# Reshaping a nanobody against an ABM domain-containing protein

The surface this nanobody covered, on an ABM domain-containing protein from Comamonadaceae, spanned strands, loops and a helical stretch. It mixed greasy side chains with charged ones and exposed backbone.

Target: MRAVMVRYRVKPEMAAENERLVRAVYAELQAVKPAGLSYQTHKLADGVSFVHVAMYGDGVLESPLPGLTAFKAFTADIKARCDELPVTQELQPIGFFSSLS

Starting nanobody (VHH): QVQLQESGGGLVQAGGSLRLSCAVSGSTDNILSMDWYRQAPGKQRELVASLYSNGNTDYADSVKGRFTITRDNAKNTVYLQMNSLKPEDTAVYYCHAFTLIDDYPPGFRQYWGQGTQVTVSS

A model of the two together, with the target as the first chain:
Amino acid sequence: MRAVMVRYRVKPEMAAENERLVRAVYAELQAVKPAGLSYQTHKLADGVSFVHVAMYGDGVLESPLPGLTAFKAFTADIKARCDELPVTQELQPIGFFSSLS
Amino acid sequence: QVQLQESGGGLVQAGGSLRLSCAVSGSTDNILSMDWYRQAPGKQRELVASLYSNGNTDYADSVKGRFTITRDNAKNTVYLQMNSLKPEDTAVYYCHAFTLIDDYPPGFRQYWGQGTQVTVSS
């Protein structure tokens, strides 16, 4: 099992656009329902910082995210939207629990 | 991995021109943008110019109309043409690559060159 996180900060005038692009990724994920992925995105209280966490199950050999049309759209211009660029950090999974629907 | 090597820095008189080069090697297919940053003594590193994979460019206000970022795909080289140089342009200039590695797991990564000194005399 592998996990990554990324945190970045967007320009204030780009926050709504960044969120729109992220929501399109989640709409595509809901339609495609790729196996072996846990994915979540949060906007911090400052309204301009975002955190993404991805977790991949055992036996997954490649991420489904790069193949999504909405993910390509989200990443294509992300640098132009940012005051602080994303840098991905690999995590060591210690635990996972969810009872949300 | 992406490796970046700058060249072309030096001493130039105010009003003069200089072209910086950045040789790009390694896994170049995942580059989202190639960028130039600069850092003057005692100041924070600042973005100067960006060239995105779709061909769009962006420039800091302080260099618009004077600096041009271009790419020669055959040579895997990115250039920063600097015209009408001012003493305020004196800095170490860094080549930078912003990437989304389509490996497993995928990730955003940044790569930096070693920097090249540009000194503009008045």
């Amino acid at each position: 099992m592998r996990a990554v996180m990324v945190r970045y900060r967007v320009k204030p005038e780009m926050a709504a656009e960044n969120e729109r692009l992220v929501r399109a990724v989640y709409a595509e994920l809901q339609a495609v329902k790729p196996a072996g992925l846990s994915y979540q995105t949060h906007k911090l209280a400052d309204g301009v910082s975002f955190v993404h966490v991805a977790m991949y199950g055992d036996g997954v050999l490649e991420s489904p995210l790069p193949g999504l049309t909405a993910f390509k759209a989200f990443t294509a211009d992300i640098k132009a939207r940012c005051d602080e660029l994303p840098v991905t950090q690999e995590l060591q999974p210690i635990g996972f629990f969810s009872s949300l629907s | 991995q992406v490796q970046l090597q700058e060249s072309g820095g030096g001493l130039v008189q105010a009003g003069g021109s200089l072209r910086l080069s950045c040789a790009v090697s390694g896994s170049t297919d995942n580059i989202l943008s190639m960028d130039w940053y600069r850092q003057a003594p005692g100041k924070q590193r600042e973005l100067v110019a960006s060239l995105y994979s779709n061909g769009n460019t962006d420039y800091a206000d302080s260099v618009k109309g004077r600096f041009t970022i271009t790419r020669d795909n055959a040579k895997n080289t990115v250039y920063l043409q600097m015209n009408s140089l001012k003493p305020e342009d004196t800095a170490v200039y860094y080549c930078h690559a912003f990437t989304l590695i389509d490996d497993y797991p995928p990730g955003f990564r940044q790569y930096w060159g070693q920097g090249t000194q540009v000194t503009v005399s008045s």

All structures and binding outcomes here are computational predictions, and none was measured. Numbering runs sequentially along each chain, without an antibody scheme.

Initially, the binder's Asp35 and Tyr37 held target Lys79 through a salt bridge and a hydrogen bond, while CDR3 stretched from target Leu85 to Arg2. Each variant was built on the parent, the best design so far.

## Ser33→Thr, Tyr52→Arg, His96→Asn, Tyr104→Gln

This variant ranked far worse than the parent and had no reliable pose. In CDR3, Tyr104 had rested against target Arg2, Tyr56 and Leu61, probably a poor job for slender glutamine. Arginine at 52 also risked repelling target Lys79.

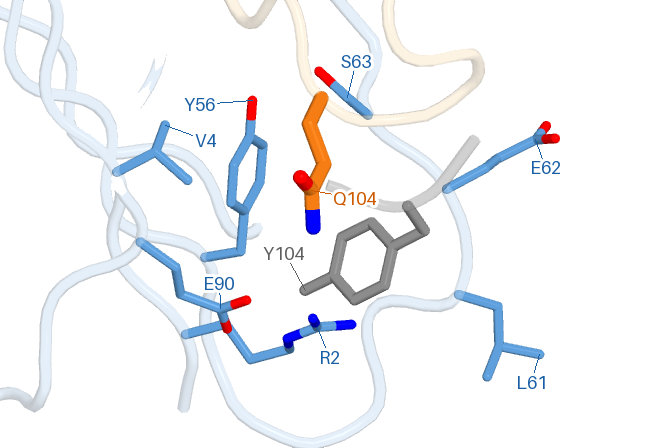
Tyr104→Gln overlaid on the parent's pose near target Arg2, Tyr56 and Leu61, with the old side chain gray, the new orange and target residues blue. Here and below, any dashes link polar atoms that lie close in one sampled model; some don't hold up in repeat predictions, and the text doesn't count them.

## Tyr52→Phe, Tyr104→Val, Pro105→Ala

Predicted affinity was lower. Phe52 in CDR2 kept target Ala80 but lost Lys79. Val104 still touched target Arg2, Tyr56 and Leu61 without the earlier hydrogen bonds, and Ala105 lost Arg2, suggesting that these smaller residues covered the site less well.

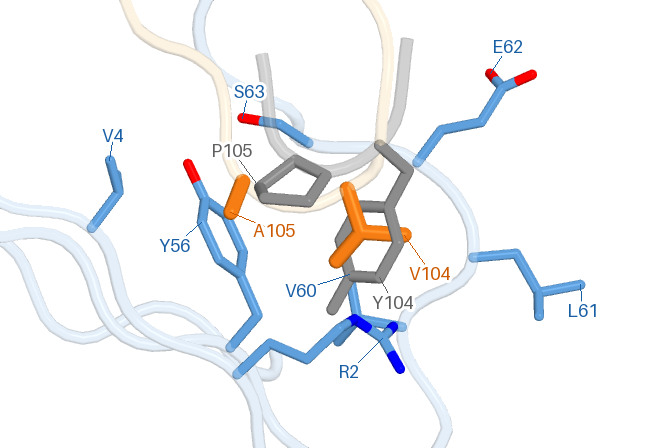
Tyr104→Val and Pro105→Ala beside target Arg2, Val4 and Tyr56.

## Ser50→His, Tyr52→Arg, Tyr104→Val

The modelled interface deteriorated sharply. The binder shifted: Val104 landed on target Thr75, and Arg52 left target Lys79 and Ala80. His50 hydrogen-bonded to target Glu90, apparently little compensation.

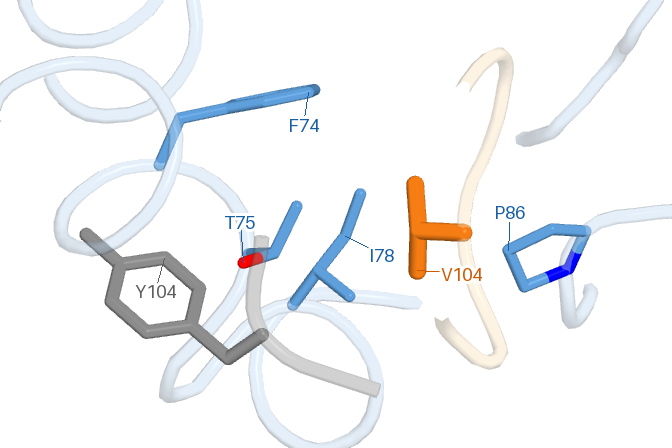
Tyr104→Val near target Thr75 and Ile78, with the parent overlaid on the new pose.

## Asn54→Lys, Phe98→Arg, Pro106→Val

These replacements scored far below the parent, leaving the pose uncertain. Phe98 in CDR3 had covered target Ile78, Lys79, Leu85 and Pro86, where a positive charge seems unsuitable. Valine also removed the rigid proline that had met target Ser63 and Pro66.

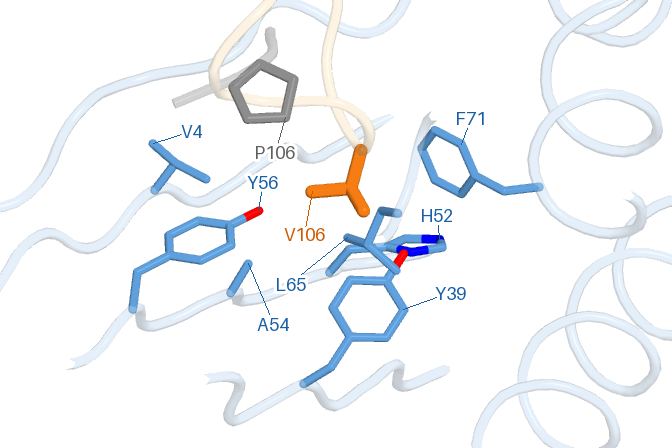
Pro106→Val overlaid on the parent's pose near target Tyr56, Leu65 and Phe71.

## Ser53→Gly, Asp103→Arg, Phe108→Tyr

The variant ranked better and became the parent. In CDR3, Tyr108 kept target Ile78 and Pro86 while adding Val6 and Thr75. Arg103 reached target Glu62, a more natural partner for arginine than for aspartate. Gly53, like the serine, made no lasting contact. Either CDR3 replacement may explain the gain.

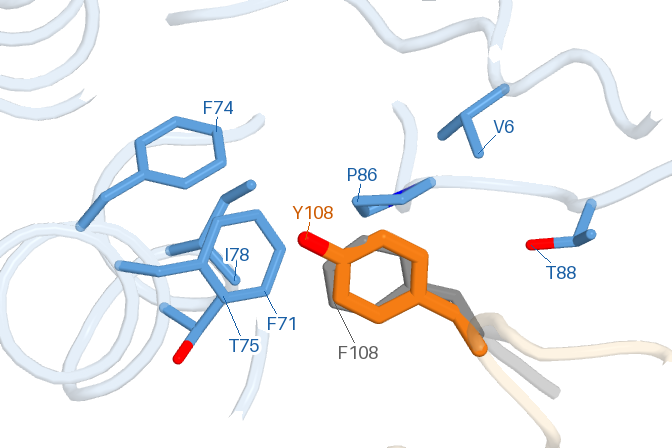
Phe108→Tyr among target Val6, Thr75, Ile78 and Pro86.

## Leu32→Ala, Ser33→Asp, Asp35→Glu, Tyr52→Leu

Predicted affinity was much lower, and no dependable pose emerged. Leu32 in CDR1 had touched target Thr75, while Asp35 and Tyr52 met target Lys79. Extra negative charge near a lysine sounds attractive, but shape may have mattered more.

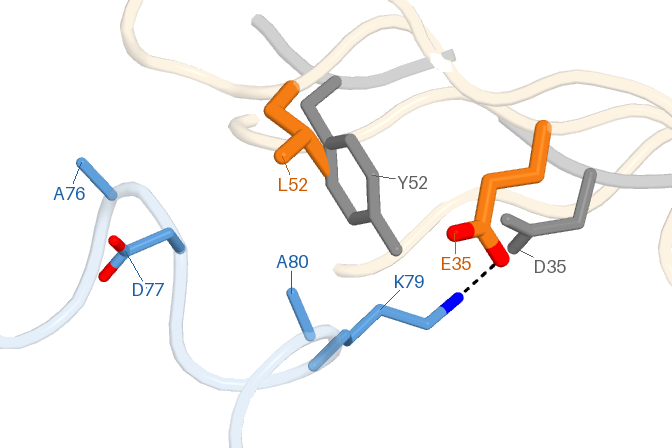
Tyr52→Leu and Asp35→Glu near target Lys79 and Ala80.

## Leu32→Ala, Leu100→Val

With both leucines shortened, the variant scored far below the parent. Ala32 lost target Thr75, while Val100 in CDR3 only grazed it and lost target Pro66. Asp35 and Tyr37 also released target Lys79. The leucines' reach may have helped seat the binder.

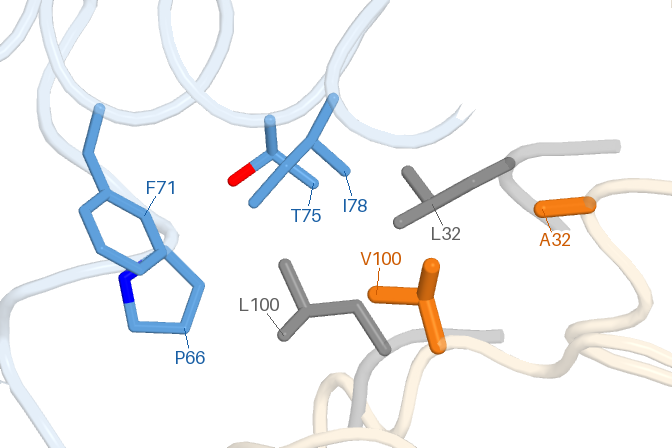
Leu100→Val and Leu32→Ala near target Pro66 and Thr75.

## Tyr52→Trp, Leu100→Lys

This pair ranked much worse. Trp52 still lay against target Lys79, but Asp35 and Tyr37 lost it. Lys100 gave up target Pro66 and Thr75, plausibly because a charged side chain preferred water to that patch.

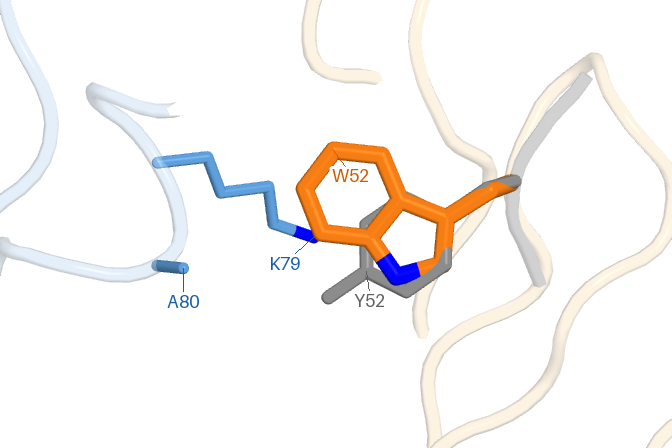
Tyr52→Trp beside target Lys79 and Ala80, with the parent overlaid on the new pose.

## Leu32→Ile, Ser50→Asn, Leu100→Met, Pro106→Gly

The variant scored far below the parent and could not be placed with confidence. Both leucines had touched target Thr75, and their substitutes kept the greasiness but changed the shape. Glycine may have loosened CDR3 where Pro106 had met target Tyr56 and Ser63.

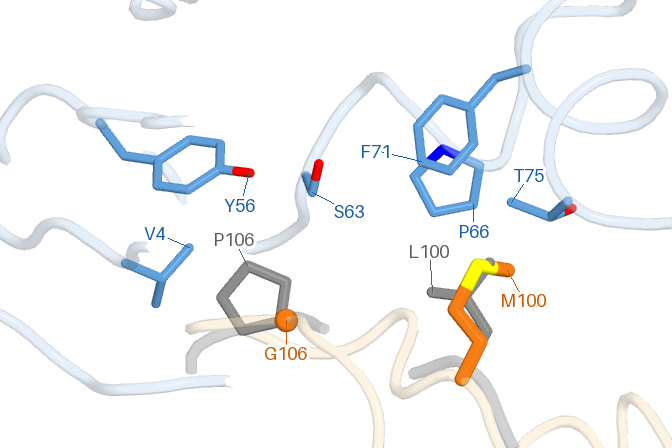
Leu100→Met and Pro106→Gly near target Tyr56, Pro66 and Thr75.

## Asp35→Leu, Asp102→Trp, Pro105→Leu, Pro106→Asn

Predicted affinity was far lower, with the pose unresolved. Leu35 removed the negative charge beside target Lys79, and CDR3 lost both prolines. Any relief from removing Asp102, which sat near like-charged target Glu62, was not apparent.

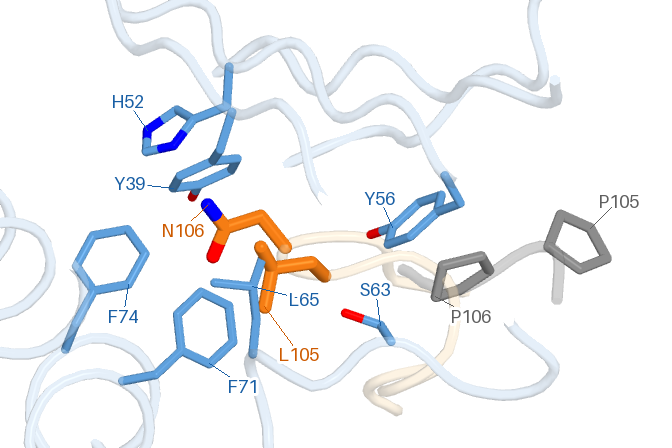
Pro106→Asn and Pro105→Leu overlaid on the parent's pose near target Tyr56, Ser63 and Leu65.

## Leu32→His, Pro105→Lys, Tyr108→Asn

This combination ranked far worse and gave no trustworthy pose. Small, polar asparagine probably could not replace the Tyr108 ring against target Val6, Ile78 and Pro86. The other replacements also put polar groups where nonpolar ones had touched the target.

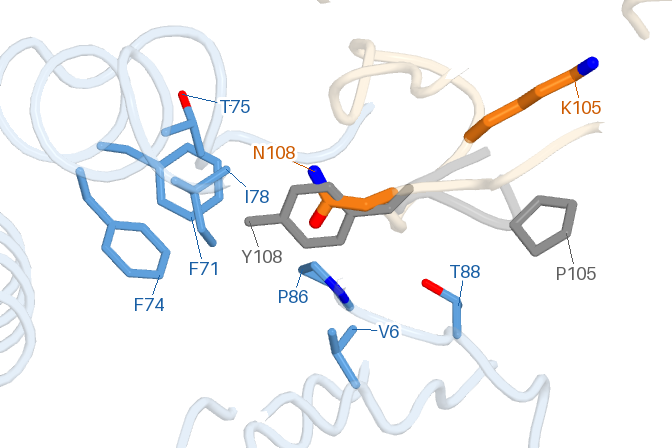
Tyr108→Asn and Pro105→Lys, with target Val6, Ile78 and Pro86.

## Leu100→Arg, Tyr104→Arg

The modelled interface deteriorated greatly. Arg100 merely brushed target Pro66, Phe71 and Thr75. Arg104 lost the tyrosine's contacts with target Tyr56 and Glu90 and sat close to target Arg2, where repulsion was likely.

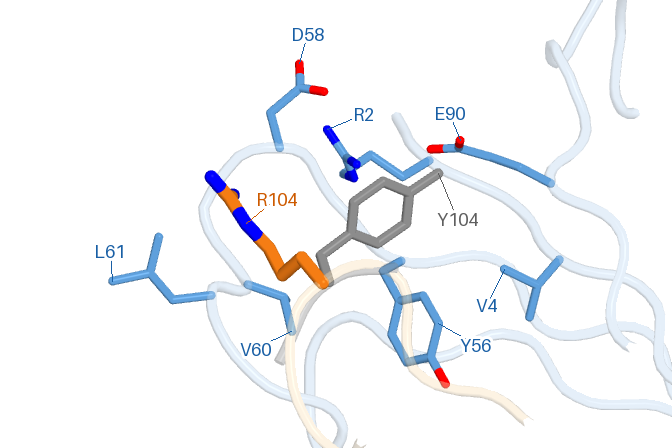
Tyr104→Arg near target Arg2, Tyr56 and Leu61.

## Asn54→Ser, Phe98→Leu

This pair scored above the parent and was carried forward. In CDR2, Ser54 gained a hydrogen bond to target Asp77, as did the binder's Asn56. Leu98 only skimmed target Ile78, Lys79 and Pro86, where phenylalanine had packed. The polar contacts may have supplied the gain, though neither replacement was tested alone.

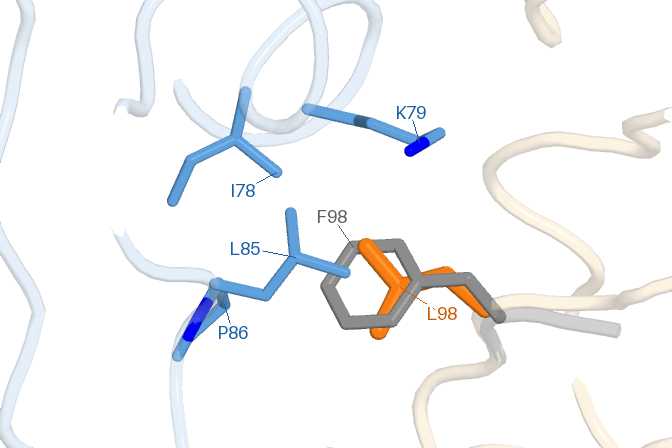
Phe98→Leu beside target Ile78, Lys79, Leu85 and Pro86.

## Asp58→Ile, His96→Phe, Arg109→Gln

The variant ranked much worse. Ile58 and Gln109 lost faint contacts with target Ala80 and Thr88, while Phe96 gained packing against target Lys79 and Leu85. Elsewhere, Tyr104 and Tyr108 lost some contacts, but these changes do not clearly explain so large a drop.

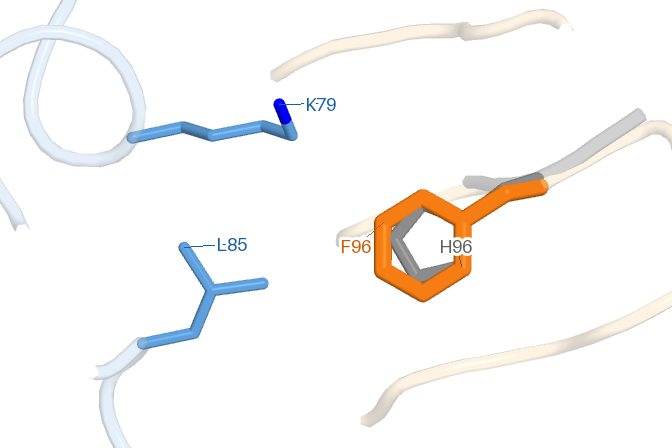
His96→Phe beside target Lys79 and Leu85.

## Thr99→Val, Pro105→Thr, Gly107→Ala, Gln110→Glu

Predicted affinity was higher, making this CDR3 variant the parent. Thr105 traded proline's contact with target Glu90 for a hydrogen bond to Arg2 and packing on Val4 and Tyr56, which suits a side chain bearing both hydroxyl and methyl groups. Ala107 settled against target Thr88. Glu110 kept target Leu85, and Val99 made no steady contact. Asp35 also formed a salt bridge with target Lys79. No single replacement can take the credit.

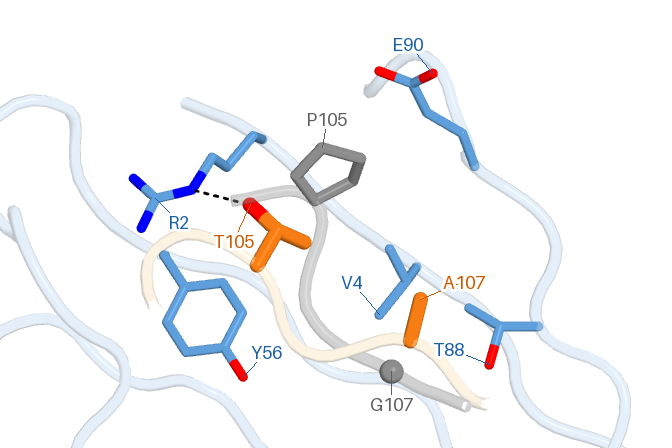
Pro105→Thr and Gly107→Ala near target Arg2, Val4, Tyr56 and Thr88.

## Leu98→Lys, Thr105→Trp, Tyr108→Val

These replacements scored far below the parent, with no convincing pose. Lysine put charge where leucine had touched target Pro86. Tryptophan was perhaps too bulky for the spot by target Arg2 and Val4, and valine too short to span target Val6, Ile78 and Pro86.

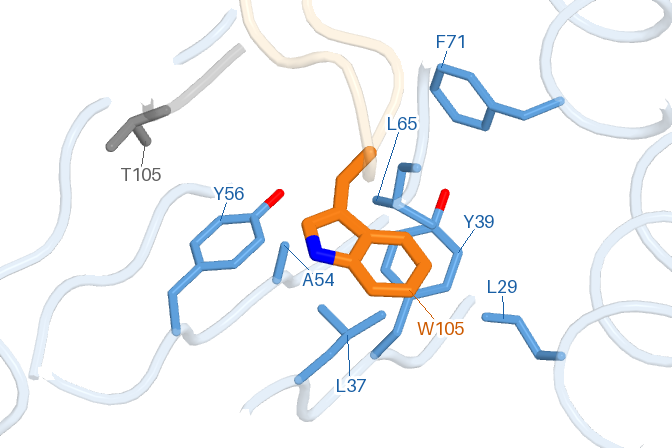
Thr105→Trp overlaid on the parent's pose near target Tyr39, Tyr56 and Leu65.

## The final design

The best design carried Ser53→Gly, Asn54→Ser, Phe98→Leu, Thr99→Val, Asp103→Arg, Pro105→Thr, Gly107→Ala, Phe108→Tyr and Gln110→Glu. It ranked far better than the start, and its interface was predicted with confidence.

Final sequence: QVQLQESGGGLVQAGGSLRLSCAVSGSTDNILSMDWYRQAPGKQRELVASLYGSGNTDYADSVKGRFTITRDNAKNTVYLQMNSLKPEDTAVYYCHALVLIDRYTPAYREYWGQGTQVTVSS

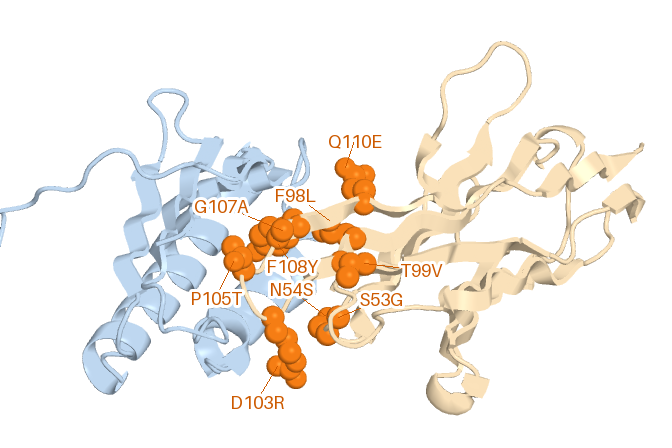
The final complex, with the target pale blue, the binder pale orange and side chains that differ from the start as orange spheres.

## What this target wants

Because replacements always came in groups, these preferences are inferences. Along the target's helical stretch, the predictions favor binder Asp35, Tyr37 and Tyr52 around Lys79, small polar residues at 54 and 56 for Asp77, and leucines at 32 and 100 near Thr75 and Phe71.

Elsewhere in CDR3, they favor a nonpolar residue at 98 by target Pro86, arginine at 103 for a salt bridge with Glu62, and tyrosine at 104 against Arg2 and Leu61. Threonine at 105, proline at 106 and alanine at 107 lead into an aromatic ring at 108, which covers target Val6, Ile78 and Pro86.

The predictions argue against positive charge at binder positions 52, 98, 100 and 104, against shrinking 32, 100, 104 or 108, and against giving up Asp35 or Pro106.